Fitting an antibody to a basic patch on a ParE-like toxin

A surface rich in arginine and lysine poses a double problem: each side chain ends in a positive charge that needs water or a polar partner, while its long hydrocarbon stem can pack against nonpolar groups. The site here was such a surface, largely helical and interspersed with aliphatic residues, on a ParE-like toxin domain protein from a Bacillota type II toxin-antitoxin system. The binder was an antibody Fv. Every structure and every verdict on binding came from computation, not measurement.

Target sequence: MMYKAVLLPRAEKQLRKLKDRGLIQEFRECLREICEQPSRKSKVGDLQGVWAHGFSYRGVSYRVAYFLDREKQTVYVIGLGSHEGFWEEIKRYLK

Starting design: VH: QVQLVESGGGVVQPGRSLRLSCAASGFTFSEEDMHWVRQAPGKGLEWVAVMWFGDDSTDYVDSVKGRFTISRDNSKNTLYLQMNRLRAEDTAVYYCAREVFEFIEGEPIINIYSIDVWGQGTTVTVSS VL: DIQMTQSPSSLSASVGDRVTITCRASQGVSDWLGWYQQKPGKAPKRLIYAASYLQSGVPSRFSGSGSGTEFTLTISSVQPEDFVTYYCLQGFSTPATFGGGTKVEIK

Co-folded model of the target and the binder:
């Protein structure tokens, strides 16, 4: 019914550096929403197989990037970001 | 096996300084958050300070701000607590503790930080 | 700062009794709540993390529940080695704060 989530190395390192535990908690809720309906979120146009879902925290818009594996019912989280260069960082990581 | 060993405790007069050390082994010390927690005689546990990995930023309980400094030397796998202007109320057993990023299995995988390993403690007594 | 109010401060039980210890947070801490056991003269030992997850090697008679502001530690059938002191710890924000502790004593 609900998908599993796996943090890829980039996402794990990113979360380990977050000091704002409220932000971590909002990310966990966002991930829960992704895993409930992973194929009902936005596809990232130029990044093959990459999906996105967002949330707001303290007036800042964040986005979570992930891969979807329907066979294993697994969401692979690539990263979290709030800045204009986030998608370029994701593109570089995937090369 | 993960191990934390504190040292440097002792008996000192009020106003003096003391430096505690915590030797770490069995894990990648530079990649973990480290804490000091204390326990006054016959009392409960009180969190004292944290040093987060990465940029080595810090935070402290208000009662020690400006007097205590947490630091670490990653080349020696050692955490320190410099305690200046000691007061009688600083008398306690001081524990070094590691906080890890726990992997919570299930749907979805949800990670959370939690203190998992403690040293055996070192005793600081501040008396006239 | 988030205060943790732990109750009771002490209790008496017989071997085999069900024991329940509670912690209340002054603000929501989600599931950022751990339970620790401390034997006299020893360092604390983690029993429960993330409010309800049992540390590997801890007997299954220990369980945790709760989220937000109210949390419980339950010992389903207390054993002789369980007559020690227990603490909760919120790790949601600094300063991290412990409950006042609960001493479980043999009746």
């Amino acid at each position: 019914m609900m998908y599993k989530a796996v943090l890829l190395p980039r996402a794990e390192k990113q979360l380990r550096k977050l000091k704002d535990r409220g932000l971590i908690q909002e990310f966990r809720e966002c991930l829960r929403e992704i895993c409930e309906q992973p194929s009902r979120k936005s596809k990232v146009g130029d990044l093959q197989g990459v999906w996105a879902h967002g949330f707001s925290y303290r007036g800042v818009s964040y986005r979570v990037a992930y891969f979807l594996d329907r066979e294993k019912q697994t969401v692979y989280v690539i990263g979290l970001g709030s800045h204009e260069g986030f998608w370029e960082e994701i593109k570089r990581y995937l090369k | 096996q993960v191990q934390l060993v504190e040292s440097g405790g002792g008996v000192v007069q009020p106003g003096r300084s003391l430096r505690l050390s915590c030797a770490a082994s069995g894990f990648t010390f530079s990649e973990e958050d480290m804490h000091w927690v204390r326990q006054a005689p016959g009392k409960g546990l009180e969190w004292v300070a944290v040093m987060w990995f990465g940029d080595d930023s810090t935070d402290y309980v208000d009662s020690v701000k400006g007097r205590f400094t947490i630091s670490r030397d990653n080349s020696k796998n050692t955490l320190y607590l410099q305690m200046n202007r000691l007061r009688a109320e600083d008398t306690a057993v001081y524990y070094c503790a590691r906080e890890v990023f726990e992997f919570i299995e299930g749907e979805p995988i949800i990670n959370i930080y939690s203190i998992d390993v403690w040293g055996q403690g070192t005793t600081v007594t501040v008396s006239s | 700062d988030i205060q943790m109010t732990q109750s009771p401060s002490s209790l008496s039980a017989s071997v085999g009794d069900r024991v329940t210890i509670t912690c209340r947070a002054s603000q929501g801490v989600s599931d950022w709540l751990g339970w620790y056991q401390q034997k006299p003269g020893k360092a604390p030992k983690r029993l429960i993390y993330a409010a309800s997850y049992l540390q590997s090697g801890v007997p299954s008679r220990f369980s945790g529940s709760g989220s937000g502001t109210e949390f419980t530690l339950t010992i389903s059938s207390v054993q002789p080695e369980d007559f020690v002191t227990y603490y909760c710890l919120q790790g949601f924000s600094t300063p991290a704060t412990f409950g006042g502790g609960t001493k479980v004593e043999i009746k």

Numbering runs sequentially along each chain, without an antibody scheme. Binder residues are marked heavy or light, and all others belong to the target.

In the starting model, target Arg21 formed a salt bridge with heavy Glu99 and lay against heavy Tyr113, light Trp32 and light Phe92. Heavy Glu32 paired with Arg16, and light Asp31 with Arg28. A script made each mutant from the current lead, initially this design.

The thing to know about heavy P108Y + heavy I110Q + light F92Q was that it weakened the predicted interaction. Heavy Pro108 and heavy Ile110 had only grazed the target, whereas light Phe92 had rested against Arg21. Losing that ring may have mattered, but the mutant could not be placed reliably, so the cause stayed open.

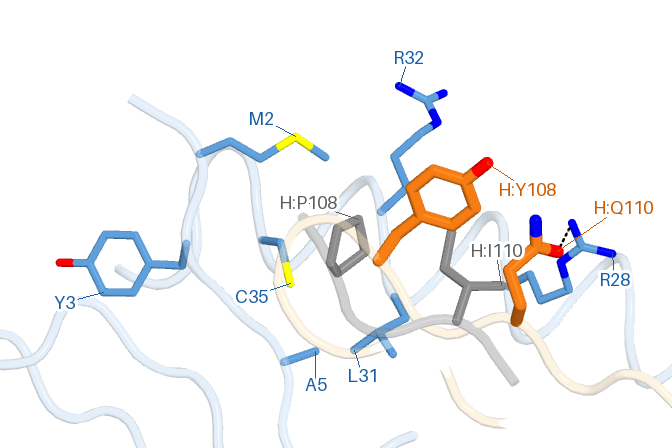
Heavy P108Y + heavy I110Q near target Met2, Arg28, Leu31 and Arg32, with old side chains gray, new ones orange and target residues blue. The close-ups each come from a single predicted structure, whose polar contacts are dashed; the text goes by what most predictions agree on, which may be fewer bonds.

As for heavy I110T + heavy Y113D, the binder ended up with about the same predicted affinity, and the lead stood. Heavy Tyr113 had hydrogen-bonded to the backbone of Leu15 and Arg16 and lain against Arg16, Arg21 and Ile24. The aspartate kept only Arg21 but formed a salt bridge with it, which plausibly offset the losses. Heavy Thr110 made no lasting contact.

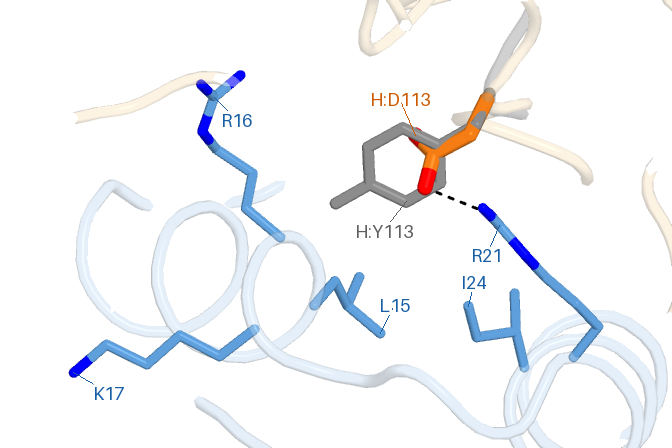
Heavy Y113D with target Leu15, Arg16, Arg21 and Ile24.

Under heavy E31G + light D31W, interaction with the target was predicted to be disfavoured. Heavy Glu31 had made a backbone hydrogen bond to Arg16, and light Asp31 a salt bridge to Arg28 that tryptophan cannot form. Removing acids opposite a basic site was a likely cost, though no trustworthy pose emerged to confirm it.

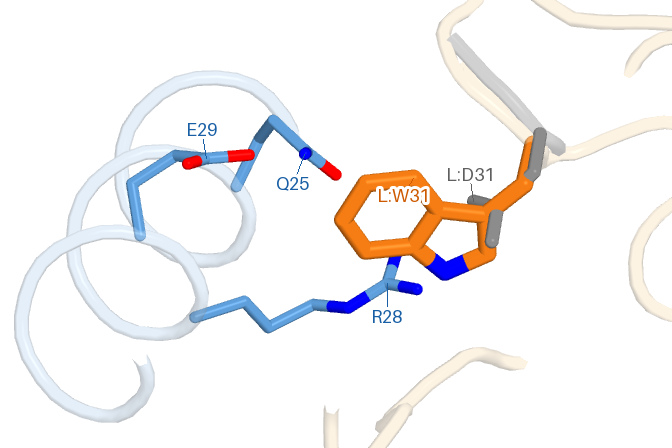
Light D31W, laid onto the earlier design's pose, with target Gln25, Arg28 and Glu29.

For light A96F, the computed strength of binding grew, and this mutant became the current lead. The alanine had made no stable contact, but the phenylalanine reached Arg21, and heavy Trp52 now met that arginine too. This lone change suggested a benefit from enclosing Arg21 with aromatic rings.

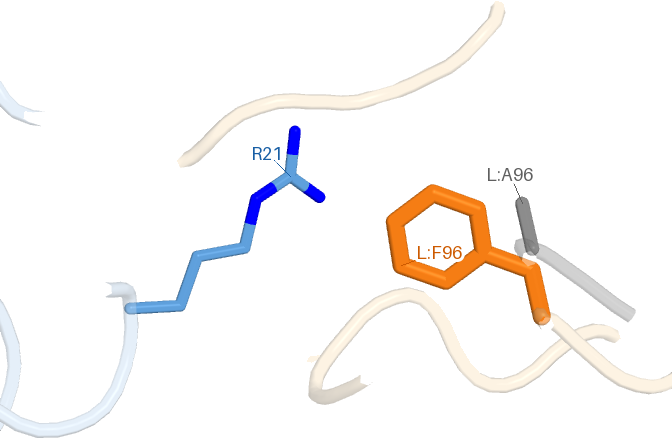
Light A96F beside target Arg21.

Predicted binding for heavy E107Q seemed level with the current lead, and the change was not kept. Acid and amide both lay against Met2, a contact that apparently did not need the charge.

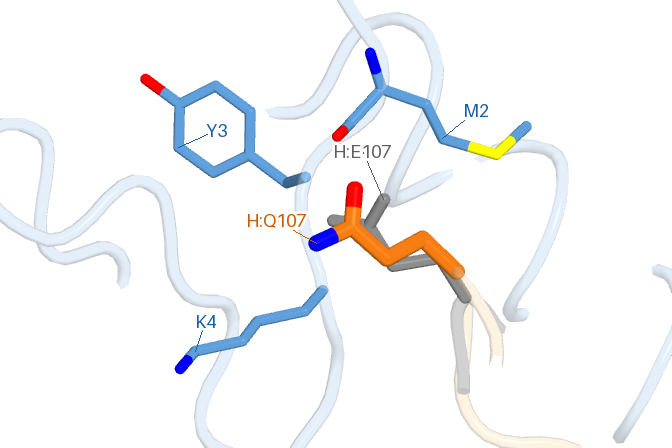
Heavy E107Q with target Met2, Tyr3 and Lys4.

Following heavy W52Y + heavy G54Y, the antibody was predicted to bind more strongly, and both changes were kept. Heavy Tyr52 retained the tryptophan's contact with Lys19 but gave up Arg21. Heavy Tyr54 reached Lys17, where glycine had offered nothing steady, and heavy Ser57 gained a hydrogen bond to Lys19. Tyrosine rings suit lysine stems, although neither change was tested alone.

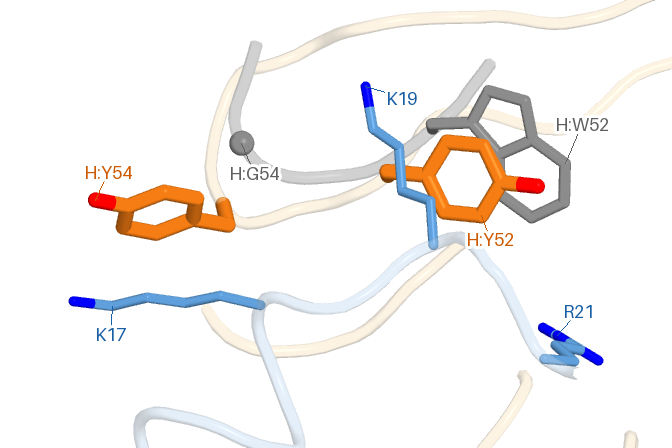
Heavy W52Y + heavy G54Y with target Lys17, Lys19 and Arg21.

The main point about heavy E107D + heavy I110E was that it greatly weakened the modelled interaction. Heavy Glu107 had no steady contact in this lead, and heavy Ile110 only brushed Arg28. Neither fact explained the drop, and the mutant had no dependable pose. Adding negative charge was evidently not enough.

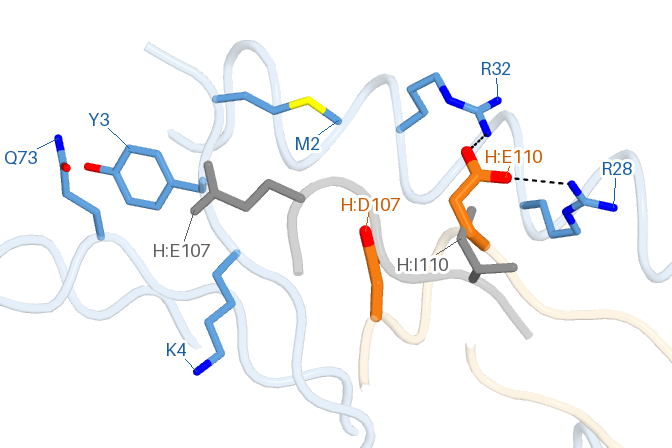
Heavy E107D + heavy I110E near target Met2, Lys4, Arg28 and Arg32.

With heavy Y52R + light S30D, the binder ended up far worse in predicted binding. Heavy Tyr52 had lain against Lys19, and light Ser30 had hydrogen-bonded to Gln25. An arginine beside that lysine could be repelled, but the mutant's placement was too uncertain to tell.

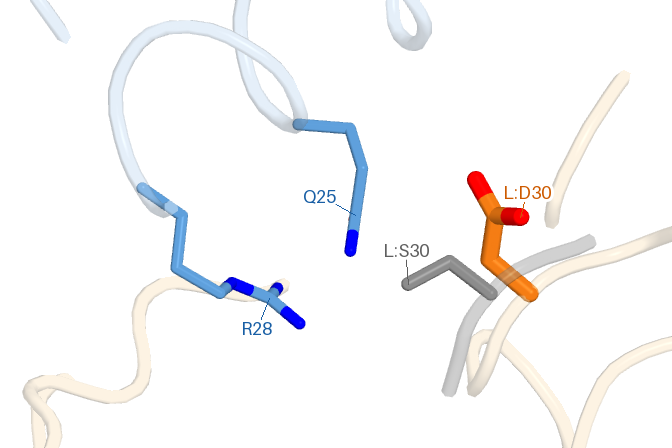
Light S30D with target Gln25 and Arg28.

Under heavy I109M + heavy Y113W, the computed interaction was disfavoured. Heavy Met109 kept Ala5 and exchanged Leu31 for Leu7. Heavy Trp113 touched Arg16 and Ile24 but lost the tyrosine's hydrogen bonds to the target backbone and its contact with Arg21. Unlike the earlier aspartate, it offered no salt bridge in return, which may explain the difference.

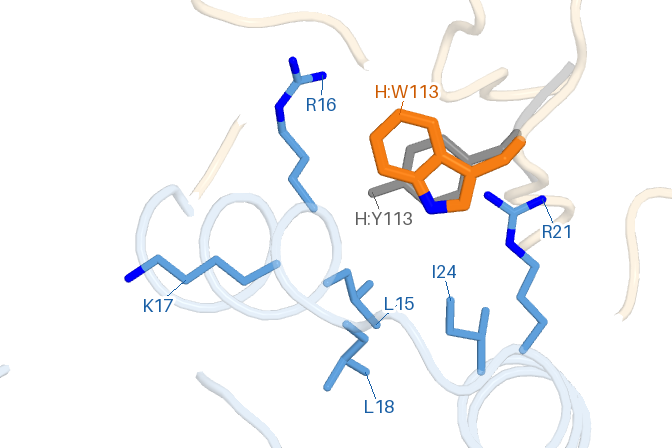
Heavy Y113W among target Leu15, Arg16, Arg21 and Ile24.

For heavy Y52G + light W32K, the expected strength of binding shrank sharply. The changes removed the ring against Lys19 and the indole that had covered Arg21 and Ile24 while hydrogen-bonding to Gln25. No convincing pose was found, but lost packing and added positive charge were both plausible causes.

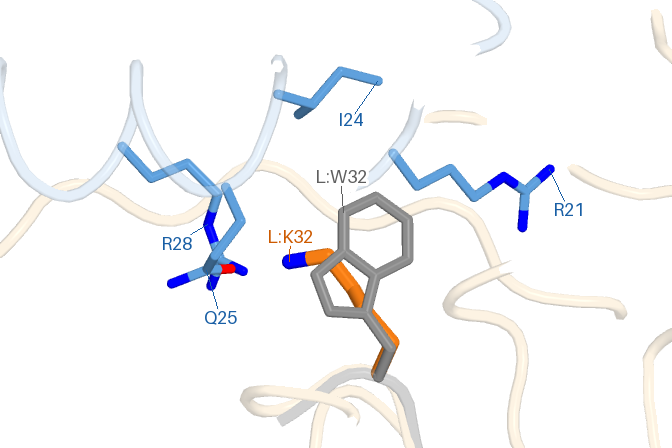
Light W32K, laid onto the earlier design's pose, with target Arg21, Ile24, Gln25 and Arg28.

Modelled binding for heavy I104P + heavy N111A + light S93R seemed stronger than for the current lead, which it replaced. Heavy Asn111 had only skimmed Leu7, Ile24 and Arg28; now heavy Ala111 and heavy Ile109 made backbone hydrogen bonds to Arg28. Heavy position 104 had no steady contact before or after, and light Arg93 brought a like charge near target Arg58. A better-seated heavy CDR3 loop may have outweighed that repulsion.

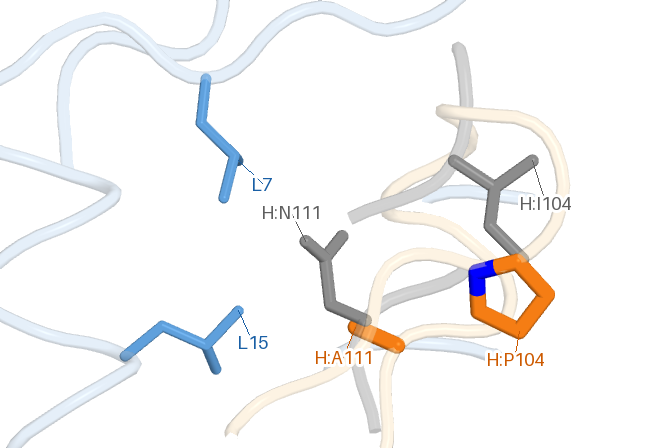
Heavy I104P + heavy N111A with target Leu7 and Leu15.

Following heavy Y113N + light F92M, the antibody was predicted to bind more weakly. Both new side chains still touched Arg21, but heavy Asn113 lost Ile24 and the hydrogen bond to the Arg16 backbone, and light Met92 lost Gly22. Heavy Ile109 also slipped off Arg32. These neutral replacements apparently did not make up for the rings.

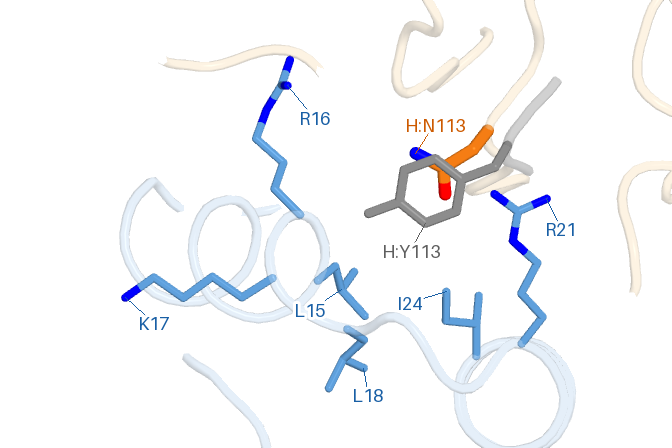
Heavy Y113N with target Arg16, Arg21 and Ile24.

The thing to know about heavy I109T + light G91N was that it strengthened the predicted interaction, so both were carried forward. Heavy Thr109 kept the backbone hydrogen bond to Arg28 and the packing against Leu31 and Arg32, but left Cys35. Light Asn91 preserved the glycine's backbone bond to Arg21. That arginine lost light Phe96 and gained a salt bridge with heavy Asp33, so the benefit may have been indirect.

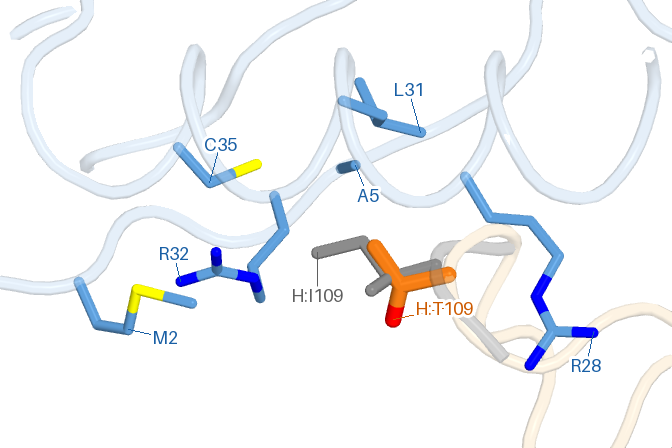
Heavy I109T with target Arg28, Leu31, Arg32 and Cys35.

As for heavy D55L + heavy E99H, the binder ended up binding far worse in the model. Heavy Asp55 had formed a salt bridge with Lys19, and heavy Glu99 with Arg21. Both vanished, as did the bridge from heavy Asp33. Heavy Pro108 shifted from Ala5 and Leu7 to Met2 and Cys35, while heavy Ile110 met Leu7. The lost charge pairs were the likeliest cause.

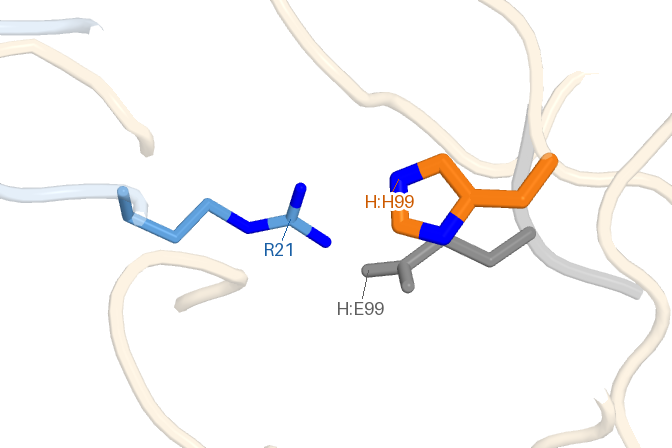
Heavy E99H beside target Arg21.

Under heavy I110E + light S30Y, the predicted interaction was favoured, and this mutant became the current lead. Where isoleucine had hardly reached Arg28, heavy Glu110 formed salt bridges with Arg28 and Arg32. Light Tyr30 lay against Gln25 without the serine's hydrogen bond. The same glutamate had fared badly alongside heavy E107D, so its value probably depended on the accompanying change or the since-altered loop.

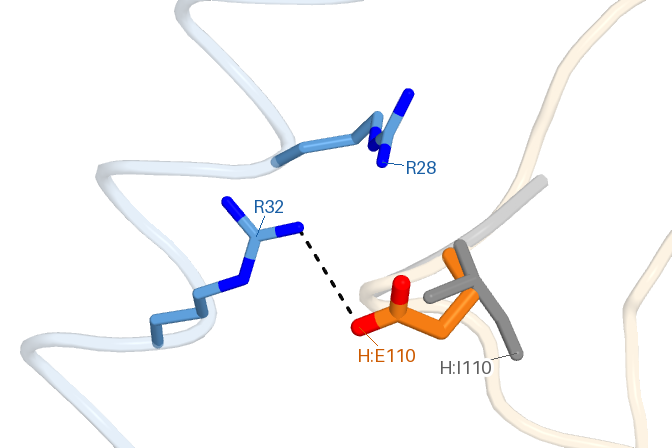
Heavy I110E with target Arg28 and Arg32.

For heavy E110V + light Y30S + light W32F, the computed strength of binding shrank greatly. Heavy Val110 lost the salt bridges, and heavy Thr109 let go of Arg32. Light Ser30 still touched Gln25, while light Phe32 covered Arg21 and Ile24 but lacked the indole's hydrogen bond to Gln25. The polar losses probably dominated.

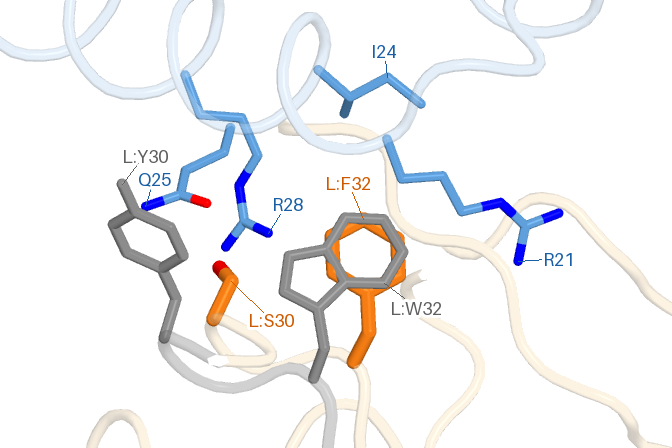
Light Y30S + light W32F with target Arg21, Ile24, Gln25 and Arg28.

Predicted binding for heavy F103Y + light Y30R + light F92S seemed weaker than for the current lead. Heavy Tyr103 kept Leu7 and Glu12 and added a hydrogen bond to the latter, while light Arg30 kept Gln25 and paired with Glu26. Light Ser92, however, lost Gly22 and scarcely reached Arg21. Although light Phe96 returned to that arginine, the missing ring may have outweighed the gains.

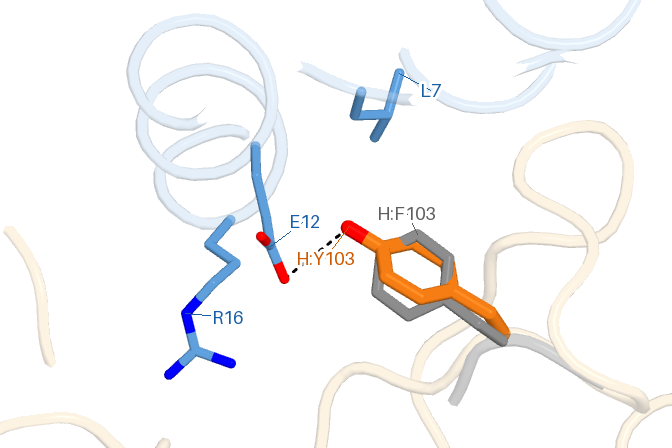
Heavy F103Y with target Leu7, Glu12 and Arg16.

The best design overall carried heavy W52Y + G54Y + I104P + I109T + I110E + N111A and light S30Y + G91N + S93R + A96F. It had a confidently modelled interface and was predicted to bind far better than the start.

Final design: VH: QVQLVESGGGVVQPGRSLRLSCAASGFTFSEEDMHWVRQAPGKGLEWVAVMYFYDDSTDYVDSVKGRFTISRDNSKNTLYLQMNRLRAEDTAVYYCAREVFEFPEGEPTEAIYSIDVWGQGTTVTVSS VL: DIQMTQSPSSLSASVGDRVTITCRASQGVYDWLGWYQQKPGKAPKRLIYAASYLQSGVPSRFSGSGSGTEFTLTISSVQPEDFVTYYCLQNFRTPFTFGGGTKVEIK

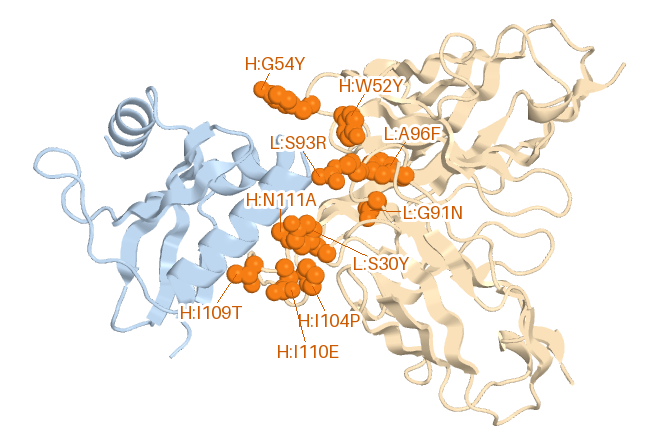
The whole final complex, with the target pale blue, the binder pale orange and side chains that differ from the start as orange spheres.

The predictions favoured acids at the target's positive charges and aromatic rings alongside them. Around Arg21, that meant acids at heavy 33 and 99, tryptophan at light 32, phenylalanine at light 92 and tyrosine at heavy 113, where aspartate was also tolerated. Phenylalanine at light 96 helped when introduced, though its contact did not persist. Lys17 and Lys19 suited tyrosines at heavy 54 and 52, with aspartate at heavy 55. Arg28 and Arg32 were held by light Asp31, heavy Glu110 in the final loop, and backbone hydrogen bonds from heavy 109 and 111. Heavy Phe101, heavy Phe103 and heavy Pro108 covered the nonpolar Leu15, Leu7 and Ala5.

The predictions argued against removing paired acids, replacing contacting rings with small neutral or basic side chains, and giving up hydrogen bonds for bulk alone. Most changes came in groups, so these preferences were firmer for the combinations than for any single residue.